The target is a LytR/AlgR family response regulator transcription factor from uncultured Acetatifactor sp.

Target sequence, possibly a single domain: MDYRIAVCDDEQIFIDRIRQILLDCEIRGFMDSRQLLQAVEAGERYDVIFLDIAMPGLDGIGLAREIRETDEDVVIVFVTSRTL

Starting antibody Fv, numbered sequentially along each chain: VH: EVKLQQSGAELARPGTSVKLSCKASGYTSSYSEVQWIKQRPGQGLEWIGAVQPADNKARFSQKFKGKATLTADKSSSTAYMQLSSLSSEDSAVYFCARWVYDGNDGSNTLTQYWGQGTSVTVSA VL: DIVMTQSQKFMSTSIGDRVSITCKASQNVSYSFAWYQQKPGQSPKLLIYSVSIRYTGVPDRFIGSESGTDFTLTISNMQSEDLADYFCQQYYLRLRAFGAGTKLELK

Predicted starting complex, target first:
Amino acid sequence: MDYRIAVCDDEQIFIDRIRQILLDCEIRGFMDSRQLLQAVEAGERYDVIFLDIAMPGLDGIGLAREIRETDEDVVIVFVTSRTL
Amino acid sequence: EVKLQQSGAELARPGTSVKLSCKASGYTSSYSEVQWIKQRPGQGLEWIGAVQPADNKARFSQKFKGKATLTADKSSSTAYMQLSSLSSEDSAVYFCARWVYDGNDGSNTLTQYWGQGTSVTVSA
Amino acid sequence: DIVMTQSQKFMSTSIGDRVSITCKASQNVSYSFAWYQQKPGQSPKLLIYSVSIRYTGVPDRFIGSESGTDFTLTISNMQSEDLADYFCQQYYLRLRAFGAGTKLELK
Repeated sequence: MDYRIAVCDDEQIFIDRIRQILLDCEIRGFMDSRQLLQAVEAGERYDVIFLDIAMPGLDGIGLAREIRETDEDVVIVFVTSRTL
Repeated sequence: EVKLQQSGAELARPGTSVKLSCKASGYTSSYSEVQWIKQRPGQGLEWIGAVQPADNKARFSQKFKGKATLTADKSSSTAYMQLSSLSSEDSAVYFCARWVYDGNDGSNTLTQYWGQGTSVTVSA
Repeated sequence: DIVMTQSQKFMSTSIGDRVSITCKASQNVSYSFAWYQQKPGQSPKLLIYSVSIRYTGVPDRFIGSESGTDFTLTISNMQSEDLADYFCQQYYLRLRAFGAGTKLELK
């Protein structure tokens, strides 16, 4: 079963770390929380989204709230550099 | 190269149904939905709804609930729209479209694909 | 439902002019706003998304902007190939809606 996974973190190194942890998964990375939100608004859907909390502008909590407006099923996992 | 190829023109009588198809060739995203848009001759664009191929869940504009049924067959990369209880108001060109973000390396490029449109004519 | 209103059905202009096409949303649509161009017999072509981001290959003479729920597509130095129908679209939350369109014509 191929999961649809997104990762949003304003630093590429943390996106790369999640890719290293999930080596066998296709992952779509976003460095800008608004870009992920626009992808969701434009009609993309994910099974799991990994969100960094501390992002400039729209932070991870705010982004999760916006995503939940249109998708109650997606699994949202909050991450920090300390949990990786 | 991704292309959305739509089925051919339909001529139908009032009260019948038609089923339109939209087949993707080339790379197809498992993330993006397939959207359907209606355009009557000389008129603007109306969003009908969208279907997510991964789970066949569909959303509709309020106007098209009960008129349109949207499905997708992931194995053939084909989306379908069935229009029921046809009337002259259903005579239009129908487009399918996909909005795809490709961000595998942290770069996010939006690409939008449109089918060529399918003409449906409803006449007695 | 969010209604998108393009109050001008037709606009007359000349080659080289600056023209502005407007669209009003009935409520806040955040950044989920787009402009499309359509020529006869063709599928719509995306010009602007996220209010002001030009789609790939769109000339920089096309500029999208907003003030509250009022959105503007500005075409600087209008060219003959810019004669077309222009539609706004909101794609906020669960629904999508287009404006009725504005046809750009020569004087």

None of these binders has been made or tested; all structures and binding effects are predictions.

Which word fits the predicted binding of the VH W99I candidate: stronger or weaker? Weaker than the starting design, which remains the baseline. In CDR-H3, VH W99 rests against target A42, whereas isoleucine only grazes target A42 and E44. Hydrogen bonds from VH Y101 to target E44 and from VL S32 to target E41 also disappear, suggesting that the large ring supports its surroundings in this design.

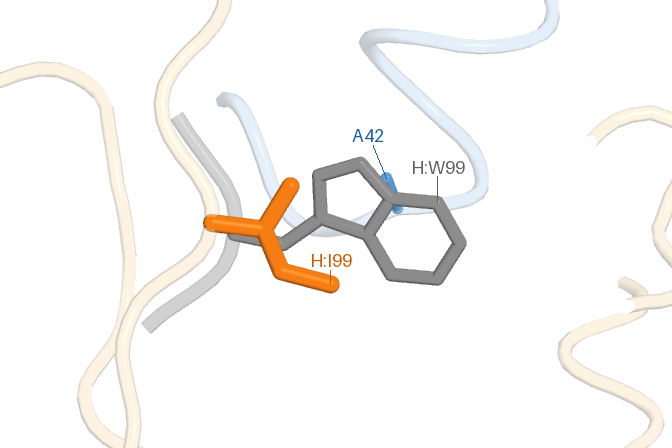
VH W99I beside target A42, with the old side chain gray, the new one orange and the target's residues blue. These views use one predicted model apiece and draw its polar contacts as dashes; the description keeps to bonds found in a majority of the models.

Is the candidate with VH S32G, VH G103R and VL R96K predicted to be the better binder? No, far worse. In the baseline, VH S32 brushes target G43 and E44, VH G103 bonds backbone to backbone with target G29, and VL R96 hydrogen-bonds to the backbone of target E41 and A42. The candidate cannot be placed reliably on the target, so its contacts are unknown and no single edit can be blamed.

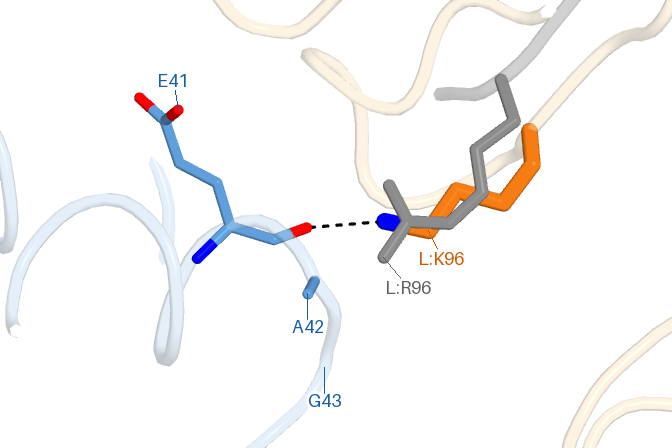
VL R96K with target E41, A42 and G43.

Would you expect the VL S50L candidate to bind less or more avidly than the baseline? Less avidly, by prediction. This CDR-L2 serine hydrogen-bonds to target Q38, and leucine keeps the packing but cannot make the bond. VL S32 loses its own bond to target Q38, among other losses, so that glutamine seems to prefer a polar neighbor.

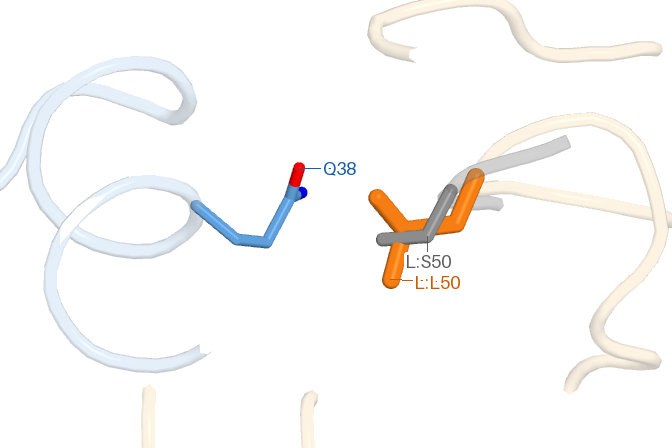
VL S50L beside target Q38.

Does VH G103L help or hurt? It hurts predicted binding. The new CDR-H3 leucine lies against target R28 and F30, but glycine's backbone bond to target G29 is gone, as is the one between VH E33 and target G43. Added hydrophobic contact apparently fails to repay those losses.

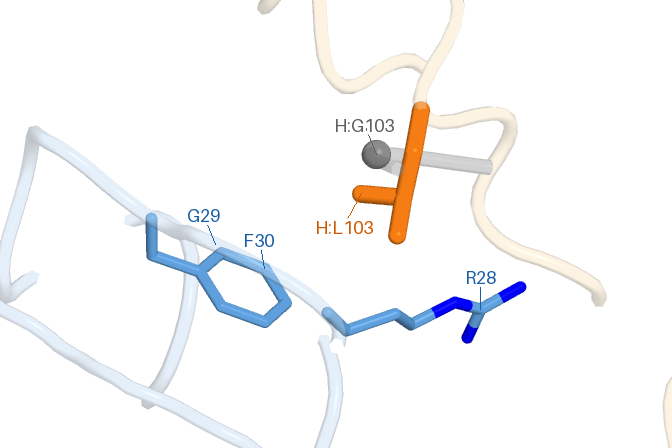
VH G103L with target R28, G29 and F30.

Pick the word for predicted binding with VH E33L, VH G103N and VL Y92K: stronger or weaker? Much weaker, and no trustworthy complex emerges. In the baseline, VH E33 and VH G103 make backbone bonds to target G43 and G29 respectively, while VL Y92 skims target E41 and E66. Lysine might seem suited to those acidic neighbors, and the old contacts do not explain the result.

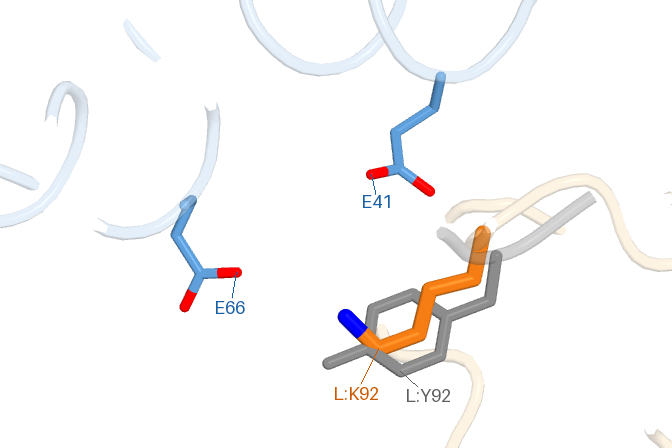
VL Y92K near target E41 and E66, with the candidate laid onto the baseline's pose.

Are VH G103N, VH N108P and VL L95E together predicted to give a better binder? No, a worse one. VH N103 reaches the backbone of target G29 through its side chain. Proline at VH 108 still touches target Q35, but gives up asparagine's hydrogen bond to it and the contact with target F30. VL 95 has no steady contact before or after. Despite new bonds elsewhere, VL S50 and VL Y91 stop packing against target Q38. A looser hold on that helix may be responsible, though the edits cannot be separated.

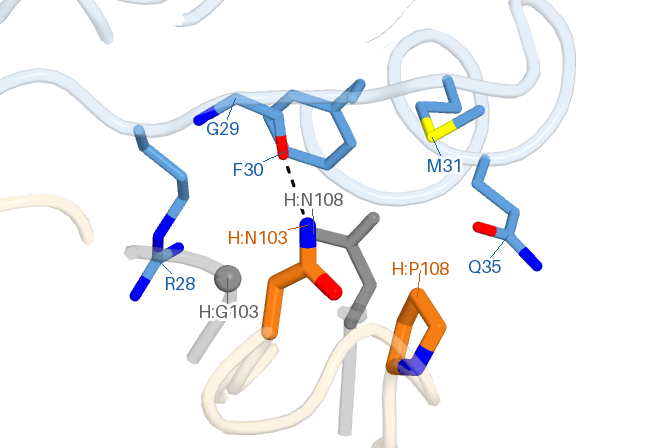
VH N108P and VH G103N with target R28, G29, F30, M31 and Q35.

Can you tell whether the candidate with VH S32K, VH W99V and VH N104I binds less or more avidly than the baseline? Far less avidly, the prediction says. The edits alter a glancing contact with target G43 and E44, the ring against target A42, and the residue whose backbone bonds to target R19. Without a dependable bound structure, the cause stays open.

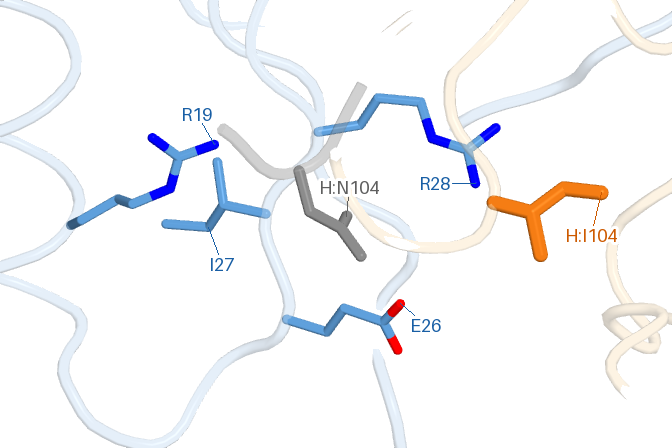
VH N104I near target R19, E26, I27 and R28, with the candidate overlaid on the baseline's pose.

Does VH W99F help or hurt? It hurts modelled binding. Phenylalanine is still aromatic, yet it scarcely reaches target A42, where tryptophan packs. The binder's backbone bonds to target G43 and G29 also go. As with isoleucine, shrinking this side chain on its own seems to unsettle nearby contacts.

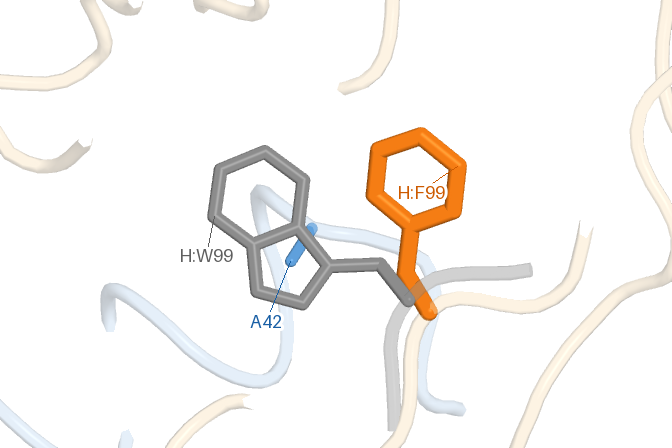
VH W99F beside target A42.

Stronger or weaker: which describes predicted binding with VH N104D, VL Y91R and VL Y92N? Much weaker. VH D104 trades a backbone bond for a salt bridge with target R19. In CDR-L3, however, VL Y91 bonds to target Q38 and presses against it and target E41, whereas arginine makes only faint contact. VL 92 remains marginal, and the backbone bond from VL L93 to target E41 disappears. Losing the ring's fit against the helix plausibly outweighs the gains, although that edit is not isolated.

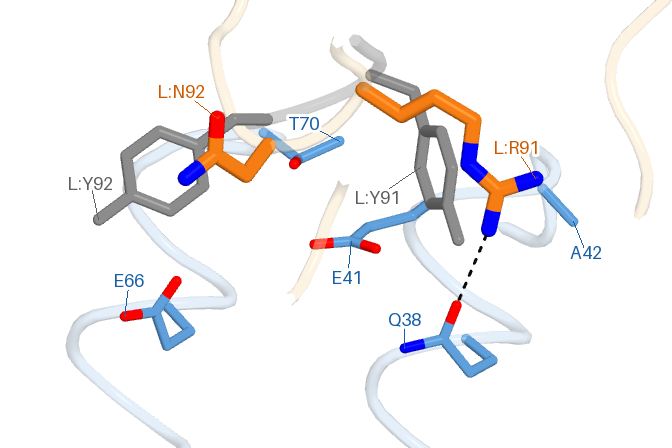
VL Y91R and VL Y92N near target Q38, E41, A42, E66 and T70, with the baseline laid onto the candidate's pose.

Is the candidate with VH S30G, VH Q52R and VL Y91A predicted to bind better? No, far worse, and its position on the target is uncertain. In the baseline, VH S30 contacts target R4, VH Q52 lies against target R45, and VL Y91 covers target Q38 and E41. Repulsion between arginines and removal of the ring are both possible causes.

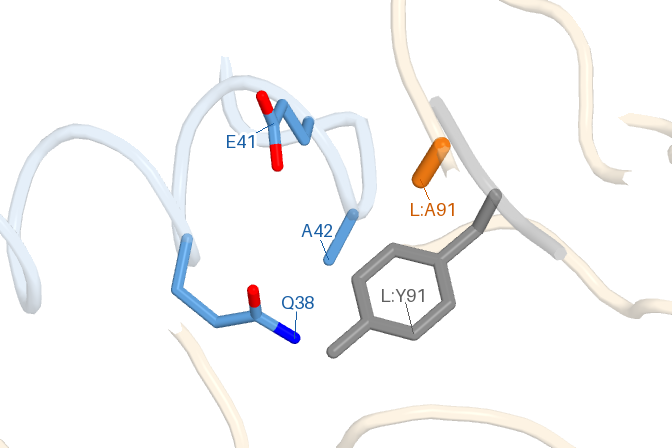
VL Y91A with target Q38, E41 and A42.

Would you say the VL L93H candidate binds less or more avidly than the baseline? More avidly, by prediction, and it becomes the new baseline. Like leucine, this CDR-L3 histidine bonds through its backbone to target E41 and leans on target E69. It gives up packing against target T70 but adds a hydrogen bond to target E66, so a polar ring probably suits this acidic patch. Elsewhere, VH D105 gains a bond to target Q12 while approaching the like-charged target D16, and bonds to target G29, Q35 and A42 are lost.

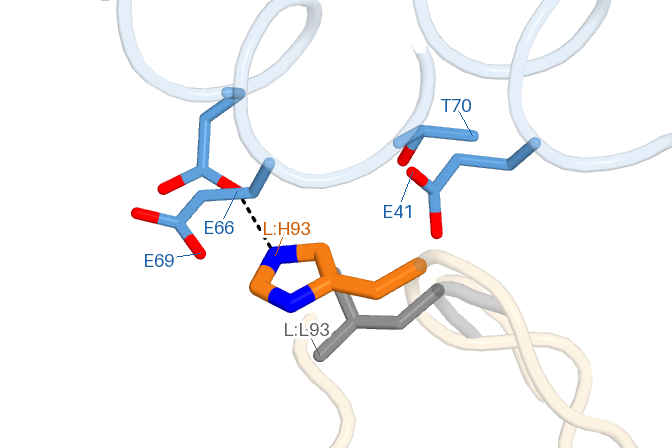
VL L93H with target E41, E66, E69 and T70.

Do VH T28I, VH S32N and VH W99I together help or hurt? They help predicted binding, and all join VL L93H in the baseline. In CDR-H1, VH N32 hydrogen-bonds to and packs against target E44, which serine hardly reaches. Its neighbor VH Y31 shifts its packing from target R28 and Y46 to target R45 and D47. VH 28 has no lasting contact either way, and VH I99 again only grazes target A42. Since VH W99I alone is unfavorable in the starting design, the asparagine is a plausible contributor, but the gain belongs to the combination.

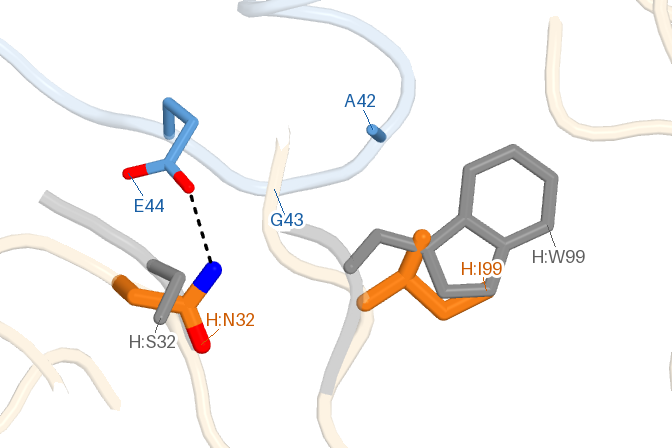
VH S32N and VH W99I with target A42, G43 and E44.

Choose the word for predicted binding with VH Y31L, VH Y101V and VL S32Y: stronger or weaker? Much weaker, with no reliable placement on the target. In the baseline, VH Y31 engages target D2, R4, R45 and D47, VH Y101 spreads across target F30, Q35, Q38 and A39, and VL S32 bonds to target E41. Removing well-connected rings and enlarging a small polar residue could each contribute.

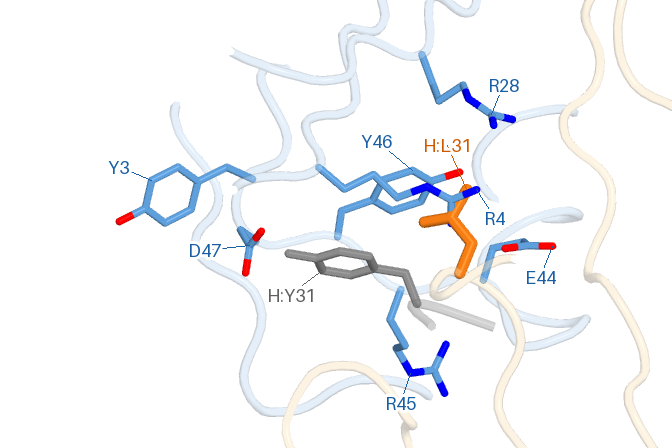
VH Y31L near target R4, R28, R45 and D47, with the candidate superimposed on the baseline's pose.

Is the VH Y31F candidate predicted to be the better binder? No, far worse. The edit removes only the hydroxyl through which tyrosine bonds to target D47 and the backbone of target D2. That group therefore appears important, though the candidate's structure is too uncertain to show what phenylalanine does instead.

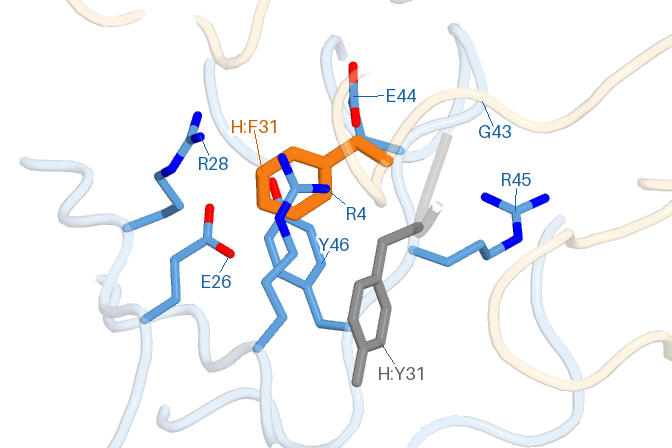
VH Y31F near target R4, R28, E44, R45 and Y46, with the candidate laid onto the baseline's pose.

Does the candidate with VH E33L, VH G103N and VL Y91W bind less or more avidly than the baseline? More avidly, as computed, and these edits are kept. VH L33 loses glutamate's salt bridge to target R45 but preserves the packing there and the backbone bond to target G43. VH N103 bonds to the backbone of target G29 and rests on target F30, both of which the baseline's glycine only brushes. VL W91 extends tyrosine's contact with target E41 to target A42. The same VH edits fare very poorly alongside VL Y92K, which hints that the accompanying VL edit matters, but the baselines differ too.

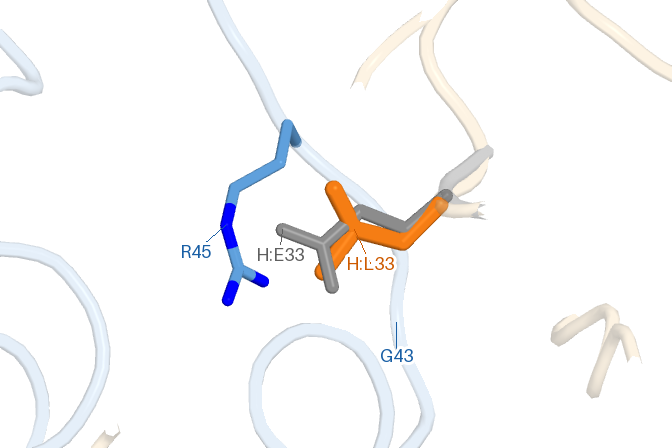
VH E33L with target G43 and R45.

This last candidate is the best overall, with a confidently modelled interface and far better predicted binding than the start. It carries VH T28I, S32N, E33L, W99I and G103N, together with VL Y91W and L93H.

Final design: VH: EVKLQQSGAELARPGTSVKLSCKASGYISSYNLVQWIKQRPGQGLEWIGAVQPADNKARFSQKFKGKATLTADKSSSTAYMQLSSLSSEDSAVYFCARIVYDNNDGSNTLTQYWGQGTSVTVSA VL: DIVMTQSQKFMSTSIGDRVSITCKASQNVSYSFAWYQQKPGQSPKLLIYSVSIRYTGVPDRFIGSESGTDFTLTISNMQSEDLADYFCQQWYHRLRAFGAGTKLELK

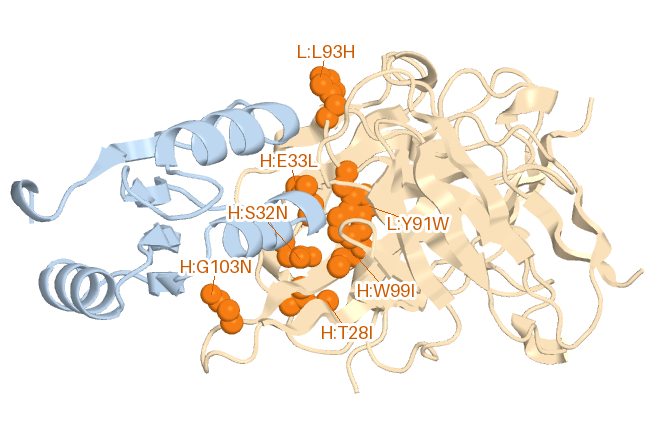
The whole final complex, with the target pale blue, the binder pale orange and side chains that differ from the start as orange spheres.

Along the target loop from G43 to D47, the predictions favor tyrosine at VH 31, hydroxyl included, and backbone pairing from VH 31 and VH 33. Against the target helix from Q35 to A42, they favor aromatic rings at VH 101 and VL 91, with small hydrogen-bonding residues at VL 50 and probably VL 32. Histidine is preferred over leucine at VL 93, although its bond to target E66 does not appear in the final complex. Asparagines at VH 32 and VH 103 offer polar partners to target E44 and G29, but their support, like that for VH L33 and the rings on the helix, comes only from combined edits.

The predictions disfavor phenylalanine at VH 31, leucine at VL 50 or VH 103, and combinations that strip the ring from VL 91 or VH 101. They also disfavor shrinking VH W99 on its own, although isoleucine is tolerated there in the company of the other retained edits.